# Side-chain swaps in a minibinder for V-type ATP synthase subunit F

The target is subunit F of a bacterial V-type ATP synthase: MNTFDIAIVGPRDAVIGFKALGLRALDVTDSNKAVQALYDLKAETVKGEDGEERPKYAIIFIIESLARAIPENDYRKLAAAALPAIIALPGPSGTTGFGITRLGQIVEKAIGSNILKAT

The starting design is a 70-residue minibinder: SPNRPLNPKELEERVALLKAVIVEVFIGGPDGPGFEEKLEEIDRLAERIGISPRKARALVAAYLKWLENN

Co-folded model of the target and the binder:
């Protein structure tokens, strides 16, 4: 059985509830450590049923305030492959559109169309 | 998964769709349009990809609770 995992990156108060529900959570508070955490998670692999290495995580969530601070060049490198997908979690004051914009870019890269334009 | 394994491109497409549905749930919240249907779609996509639907649902629940507390 091929099973991918899910991870979240953020400060302790944001991630402790996710950790309690069994998600891989990395407790970080600054953008430099967040970038390193994302690279570390992206580098984690497992052997699939065919013996080939594949990413351990299908999705890595990151709290939007940390995501905003990621240099564009690092984000581009981290998101170069479709897996793992990096998703910013919107803040409580409502969405700023940051996560939606990044998701649209990822979807267009993966499938060659802007699925968000279907409405 | 009882269906044939997804090839790498099919897998990437399903992950992209799963991310889109999750983000729609995060933006709309539990009162957003189609909330229950989107949760069911998350279950189907997660299962097809090989992500535990339980973990995918736990992520949604924890995020919505985090928003409530912040």
């Amino acid at each position: 059985m091929n099973t991918f995992d899910i991870a979240i990156v953020g400060p302790r108060d944001a991630v402790i509830g996710f950790k309690a529900l069994g998600l891989r959570a990395l407790d970080v508070t600054d953008s430099n450590k967040a970038v390193q955490a994302l690279y570390d998670l992206k580098a984690e692999t497992v052997k699939g049923e065919d013996g080939e290495e594949r990413p351990k995580y299908a999705i890595i969530f990151i709290i939007e305030s940390l995501a905003r601070a990621i240099p564009e060049n690092d984000y581009r490198k981290l998101a170069a492959a479709a897996l793992p997908a990096i998703i910013a979690l919107p803040g409580p004051s409502g969405t700023t559109g940051f996560g939606i914009t990044r998701l649209g870019q990822i979807v267009e890269k993966a499938i060659g169309s802007n699925i968000l334009k279907a409405t | 998964s009882p269906n044939r394994p997804l090839n790498p491109k099919e897998l990437e497409e399903r992950v992209a769709l799963l991310k889109a549905v999750i983000v729609e749930v995060f933006i709309g919240g539990p009162d957003g349009p189609g909330f229950e249907e989107k949760l069911e779609e998350i279950d189907r996509l997660a299962e097809r990809i090989g992500i535990s639907p339980r973990k995918a649902r736990a992520l949604v629940a924890a995020y919505l609770k985090w928003l409530e507390n912040n």

The site is largely hydrophobic. Target strands contribute I6, I59, F61, L83, I87 and L89, target helices add F18, L21, L103 and V107, and target loops supply F4, P90 and P92. The binder lays helices 1 and 3 across this surface. Its G50 makes a backbone hydrogen bond with target F4, and its K55 forms a salt bridge with target D5.

All structures and binding outcomes here are computed predictions, not measurements. Each variant is compared with its parent, the best design up to that point, and every swap is in the binder.

## 1. V15F and L67V

Problem: What happens when V15F enlarges a side chain on helix 1 and L67V shortens one on helix 3?

Solution: The variant scores far below the parent and is set aside. In the parent, binder V15 rests on target L83 and binder L67 on target P92. The variant cannot be placed reliably on the target, so its contacts are unknown. Crowding at 15 and lost reach at 67 are both plausible, but their effects cannot be separated.

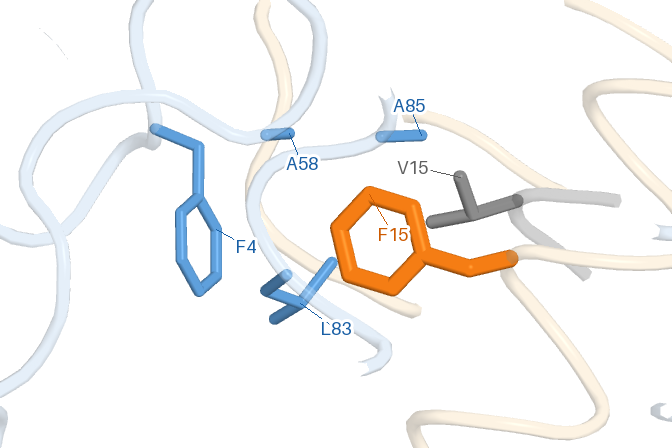
V15F beside target F4, A58, L83 and A85, with the old side chain gray, the new one orange and target residues blue. Each close-up shows one of several predicted models, with close polar atoms joined by dashes; a bond that most other predictions lack is treated as absent in the text.

## 2. Y63M and W66V

Problem: Y63M and W66V remove two aromatic rings from helix 3. How does the design respond?

Solution: Predicted binding is about unchanged, and the parent stays. Binder Y63 lies against target F18, L89 and P90 and hydrogen-bonds to the P90 backbone, whereas M63 finds no lasting partner. Binder position 66 trades target A14 and P92 for F18. The whole binder shifts, losing some other contacts but gaining ones with target T3, L21 and the G22 backbone, which may offset the losses.

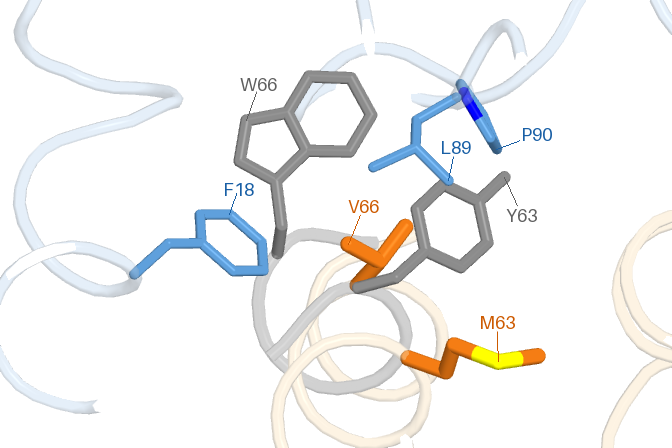
W66V and Y63M near target F18, L89 and P90, with the old binder laid onto the new pose.

## 3. K9R and I49T

Problem: What follows from K9R on helix 1 together with I49T on helix 2?

Solution: The calculation disfavors the pair, so neither is kept. Binder K9 has no stable target contact in this parent, and binder I49 only grazes target N2 and F4. The variant has no dependable modelled position. A smaller, more polar threonine might loosen the approach to binder G50, but the contacts do not settle the cause.

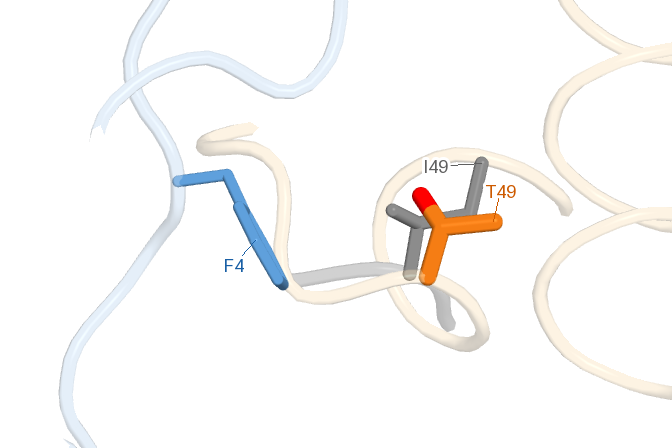
I49T next to target F4.

## 4. W66Y

Problem: How does W66Y, exchanging one aromatic ring for another late in helix 3, compare with the parent?

Solution: Predicted binding is improved, and this variant becomes the parent. Binder Y66 retains the tryptophan's contacts with target A14 and P92 and also meets target D13. A smaller ring with a hydroxyl may suit this partly polar edge of the site, at least in this design.

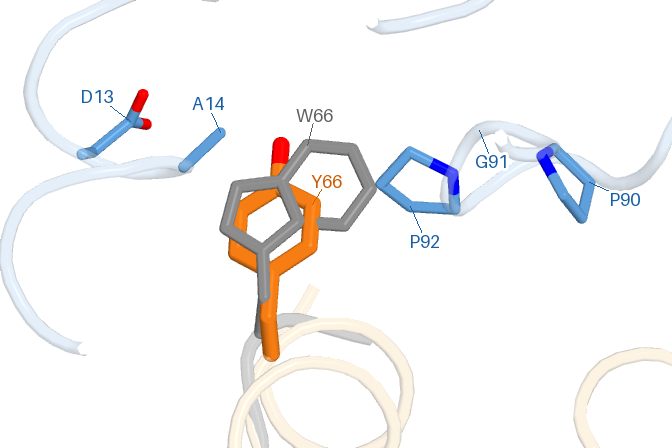
W66Y among target D13, A14, P90, G91 and P92.

## 5. E41L

Problem: E41L replaces a charge on helix 2 with a hydrophobic side chain. What is the effect?

Solution: The swap is predicted to diminish binding sharply and is dropped. Binder E41 makes no consistent contact with the target, and the variant yields no trustworthy complex, so contacts offer no explanation. The glutamate may instead support the binder's own fold.

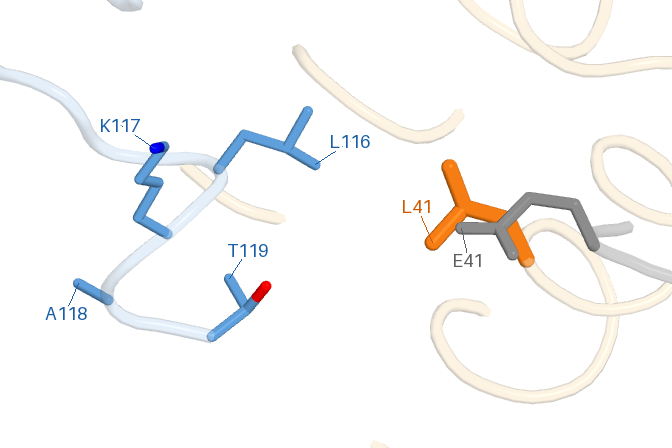
E41L with target L116, K117, A118 and T119.

## 6. Y66E

Problem: What does Y66E, putting an acid in place of the ring on helix 3, do?

Solution: It is computed to be strongly unfavorable, and tyrosine stays. Binder Y66 covers target D13, A14 and P92, while the placement of the E66 variant is uncertain. Glutamate offers little surface for packing against alanine and proline, and its negative charge would probably repel target D13.

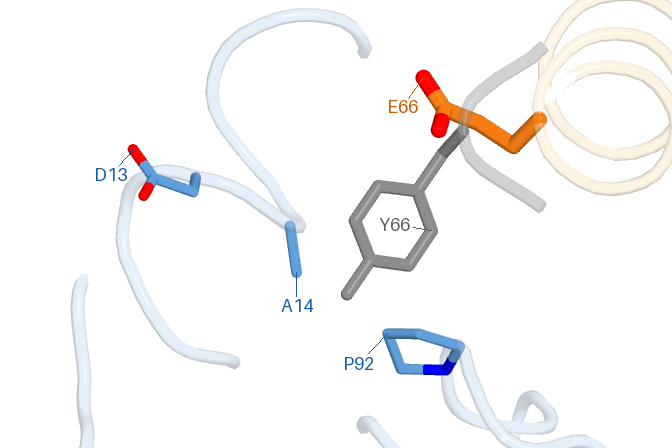
Y66E beside target D13, A14 and P92.

## 7. E13L and I22E

Problem: E13L removes an acid from helix 1 and I22E adds one further along. How does the variant fare?

Solution: It scores far below the parent and is not kept. In the parent, binder E13 touches target I111 and binder I22 sits against target F61. No reliable complex emerges for the variant. Burying a carboxylate against a hydrophobic strand costs its interactions with water, so I22E is the likelier cause, although neither swap is tested alone.

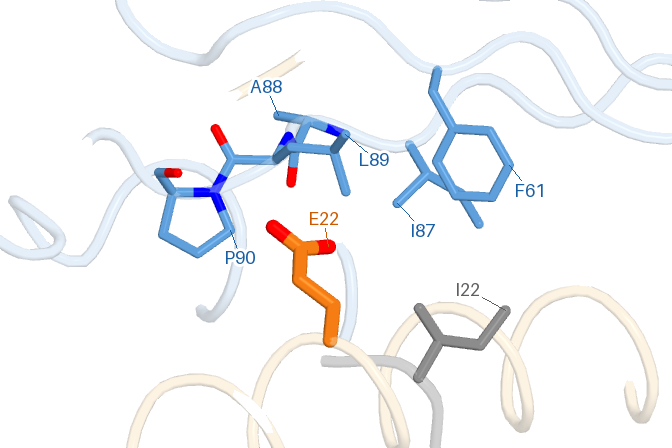
I22E near target F61, I87 and L89, with the variant laid onto the earlier design's pose.

## 8. E41D and L67G

Problem: What comes of shortening an acid on helix 2 with E41D while removing a helix 3 side chain with L67G?

Solution: Predicted binding is greatly reduced, and the parent stands. Binder E41 has no regular target partner, and binder L67 only brushes target P90, G91 and P92 here. The variant's contacts cannot be assigned with confidence. Aspartate and glycine both form helices less readily than the residues they replace, so either could weaken the fold.

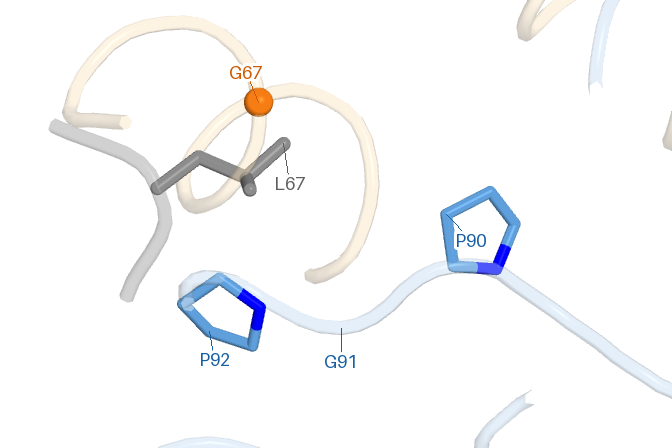
L67G beside target P90, G91 and P92.

## 9. K9R and L11F

Problem: Where do K9R and L11F, both early in helix 1, leave the design?

Solution: The variant scores below the parent, and both swaps are discarded. In this parent, binder K9 hydrogen-bonds to the backbone of target A110, but R9 holds no persistent contact. Binder F11 keeps the leucine's contact with target L83 and adds target F4. The lost bond may outweigh the added packing, or the ring may fit awkwardly. Both variants containing K9R are disfavored, though each carries a second swap.

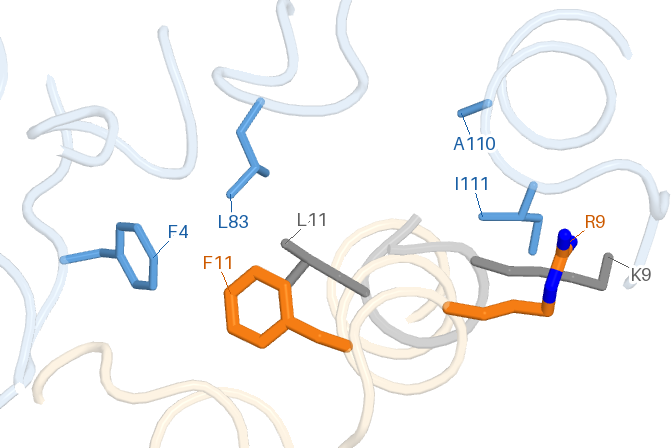
L11F and K9R with target F4, L83, A110 and I111.

## 10. F26I and A62Q

Problem: What results from pairing F26I on helix 1 with A62Q on helix 3?

Solution: The pair is predicted to boost binding, and both swaps join Y66 in the new parent. Binder I26 keeps the phenylalanine's contact with target L89 and adds P90. Where binder A62 meets only target F18, the longer Q62 spans G17, F18 and L21. Binder L67 also gains target G91. Broader packing probably helps, but neither swap can take the credit alone.

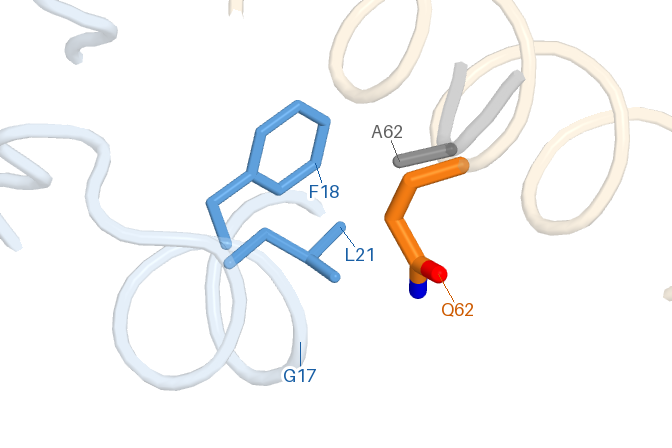
A62Q against target G17, F18 and L21.

## 11. I22F

Problem: How does the bulkier hydrophobic side chain of I22F affect helix 1's interface?

Solution: The variant scores about level with the parent, which keeps I22. Binder F22 still touches target F61 and also reaches target I59, while binder L59 loses target I6. The gain and loss may cancel, and either hydrophobic residue seems acceptable here.

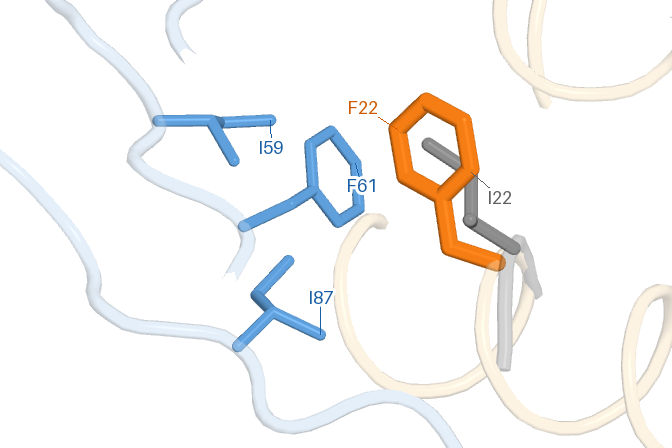
I22F beside target I59, F61 and I87.

## 12. E13K

Problem: E13K reverses a charge on helix 1. What does the calculation make of it?

Solution: Predicted binding is essentially unchanged, so E13 remains. Both glutamate and lysine lean on target I111. That contact probably uses the carbon stretch of each side chain, making the sign of the charge unimportant.

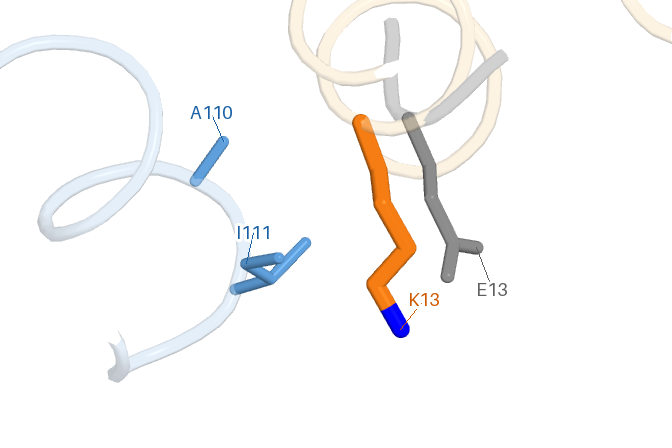
E13K near target A110 and I111.

## 13. K19S and L59F

Problem: What happens when K19S trims a side chain on helix 1 and L59F enlarges one on helix 3?

Solution: The calculation strongly favors this variant, which becomes the parent. Binder K19 stretches across target A85, I87, L103 and I106, whereas S19 touches only I87. Binder F59 keeps the leucine's contacts with target I6, F18 and F61 and adds I8 and L89. Elsewhere, binder V15 gains target A58 and I59, and binder K9 bonds to the backbone of target K109.

Taking a long, charged residue out of hydrophobic surroundings may let helix 1 settle better, while the ring may fill space over the strands. The gain belongs to the pair.

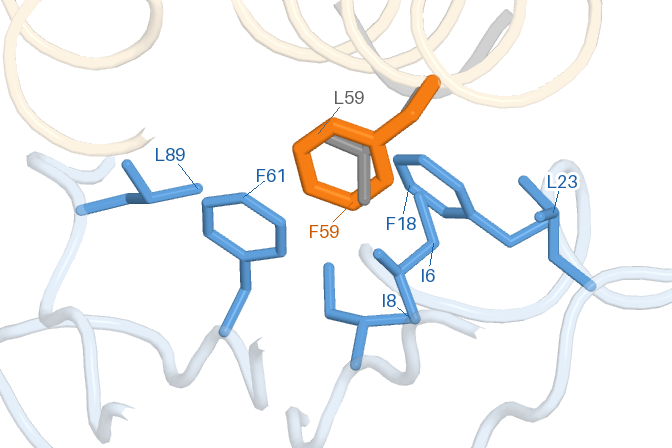
L59F among target I6, I8, F18, L23, F61 and L89.

## 14. A56K

Problem: What is the effect of A56K, which adds a long, positive side chain to helix 3?

Solution: Predicted binding is much reduced, and alanine is retained. Binder A56 lightly touches target I6. K56 finds no stable partner, and the bond from binder K9 to the target K109 backbone disappears. Lysine may be too large or too charged for this spot, although the contacts alone hardly account for so large a drop.

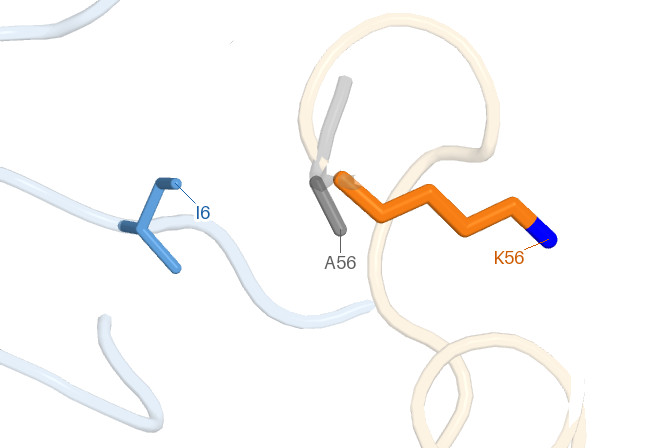
A56K next to target I6.

## 15. Y66W

Problem: How does Y66W, returning tryptophan to helix 3, perform in the present parent?

Solution: The swap is computed to be roughly neutral, and Y66 stays. Binder W66 shares the tyrosine's contacts with target D13, A14 and P92, adds target I63 and G91, and hydrogen-bonds to the D13 backbone. These extra contacts bring no clear benefit, and tyrosine's earlier advantage appears to depend on the surrounding design.

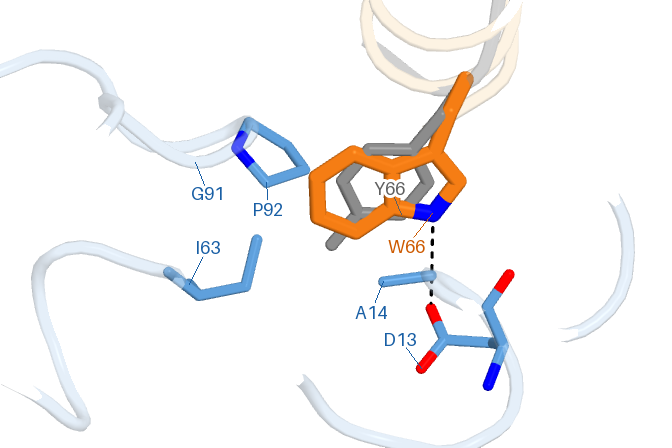
Y66W with target D13, A14, I63, G91 and P92.

## 16. F59L and Q62T

Problem: F59L and Q62T shrink two side chains on helix 3. How does the variant compare?

Solution: It scores about the same as the parent and is not adopted. Binder L59 gives up target I8 and L89 but holds I6, F18 and F61. Binder T62 keeps target G17 and F18 but loses L21. Meanwhile, binder Y66 gains target I63 and binder V15 loses target A58. This tolerance of leucine hints that K19S matters in variant 13, though the accompanying Q62T leaves that uncertain.

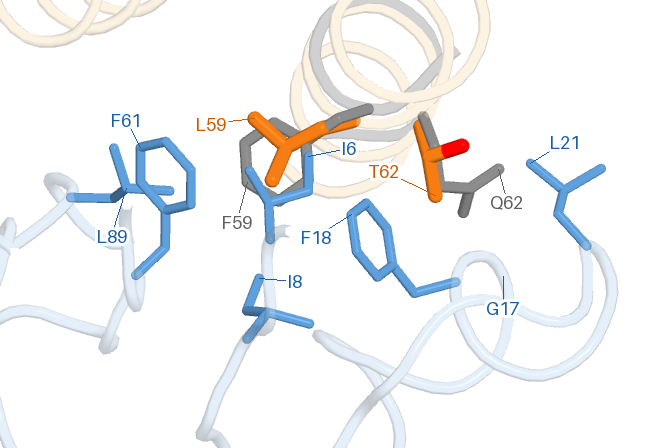
F59L and Q62T among target I6, I8, G17, F18, L21, F61 and L89.

## The overall best design

Variant 13 is the best design of the series. It carries K19S, F26I, L59F, A62Q and W66Y, scores far above the start, and has a confidently predicted interface.

Its sequence is: SPNRPLNPKELEERVALLSAVIVEVIIGGPDGPGFEEKLEEIDRLAERIGISPRKARAFVAQYLKYLENN

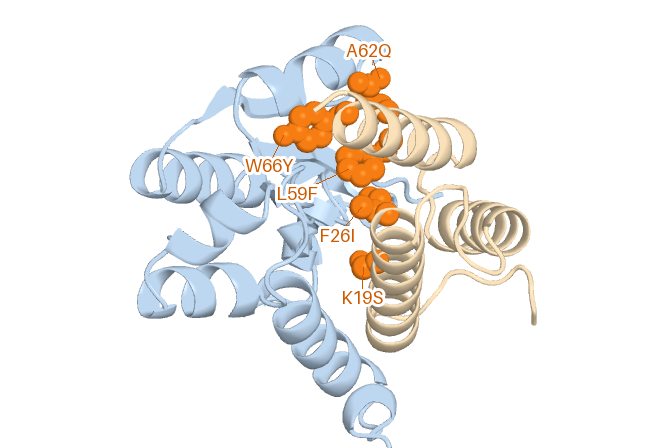
The whole final complex, with the target pale blue, the binder pale orange and side chains that differ from the start as orange spheres.

## What this target wants from a binder

The predictions favor two helices with mostly hydrophobic faces. On helix 1, binder L11 and V15 cover target L83, isoleucine or phenylalanine at 22 meets target F61, and I26 reaches target L89 and P90. A small, uncharged serine at 19 is favored over lysine when paired with F59. Binder K9 bonds to the target backbone at K109 and A110, while position 13 accepts either charge. The best design also preserves the backbone bond from binder G50 to target F4 and the salt bridge from binder K55 to target D5.

On helix 3, the favored designs have phenylalanine or leucine at 59 against target I6, F18 and F61, and glutamine or threonine at 62 against target G17 and F18. Tyrosine or tryptophan suits position 66, beside target D13, A14 and P92. Binder Y63 and L67 line the target loop at P90 to P92, although a shifted pose manages without the rings at 63 and 66.

The predictions argue most clearly against glutamate at binder position 66, lysine at 56 and leucine at 41, even though position 41 lacks a lasting target contact. Paired swaps also suggest caution with an acid at 22, aromatic bulk at 11 or 15, arginine at 9, threonine at 49 and a shorter side chain at 67.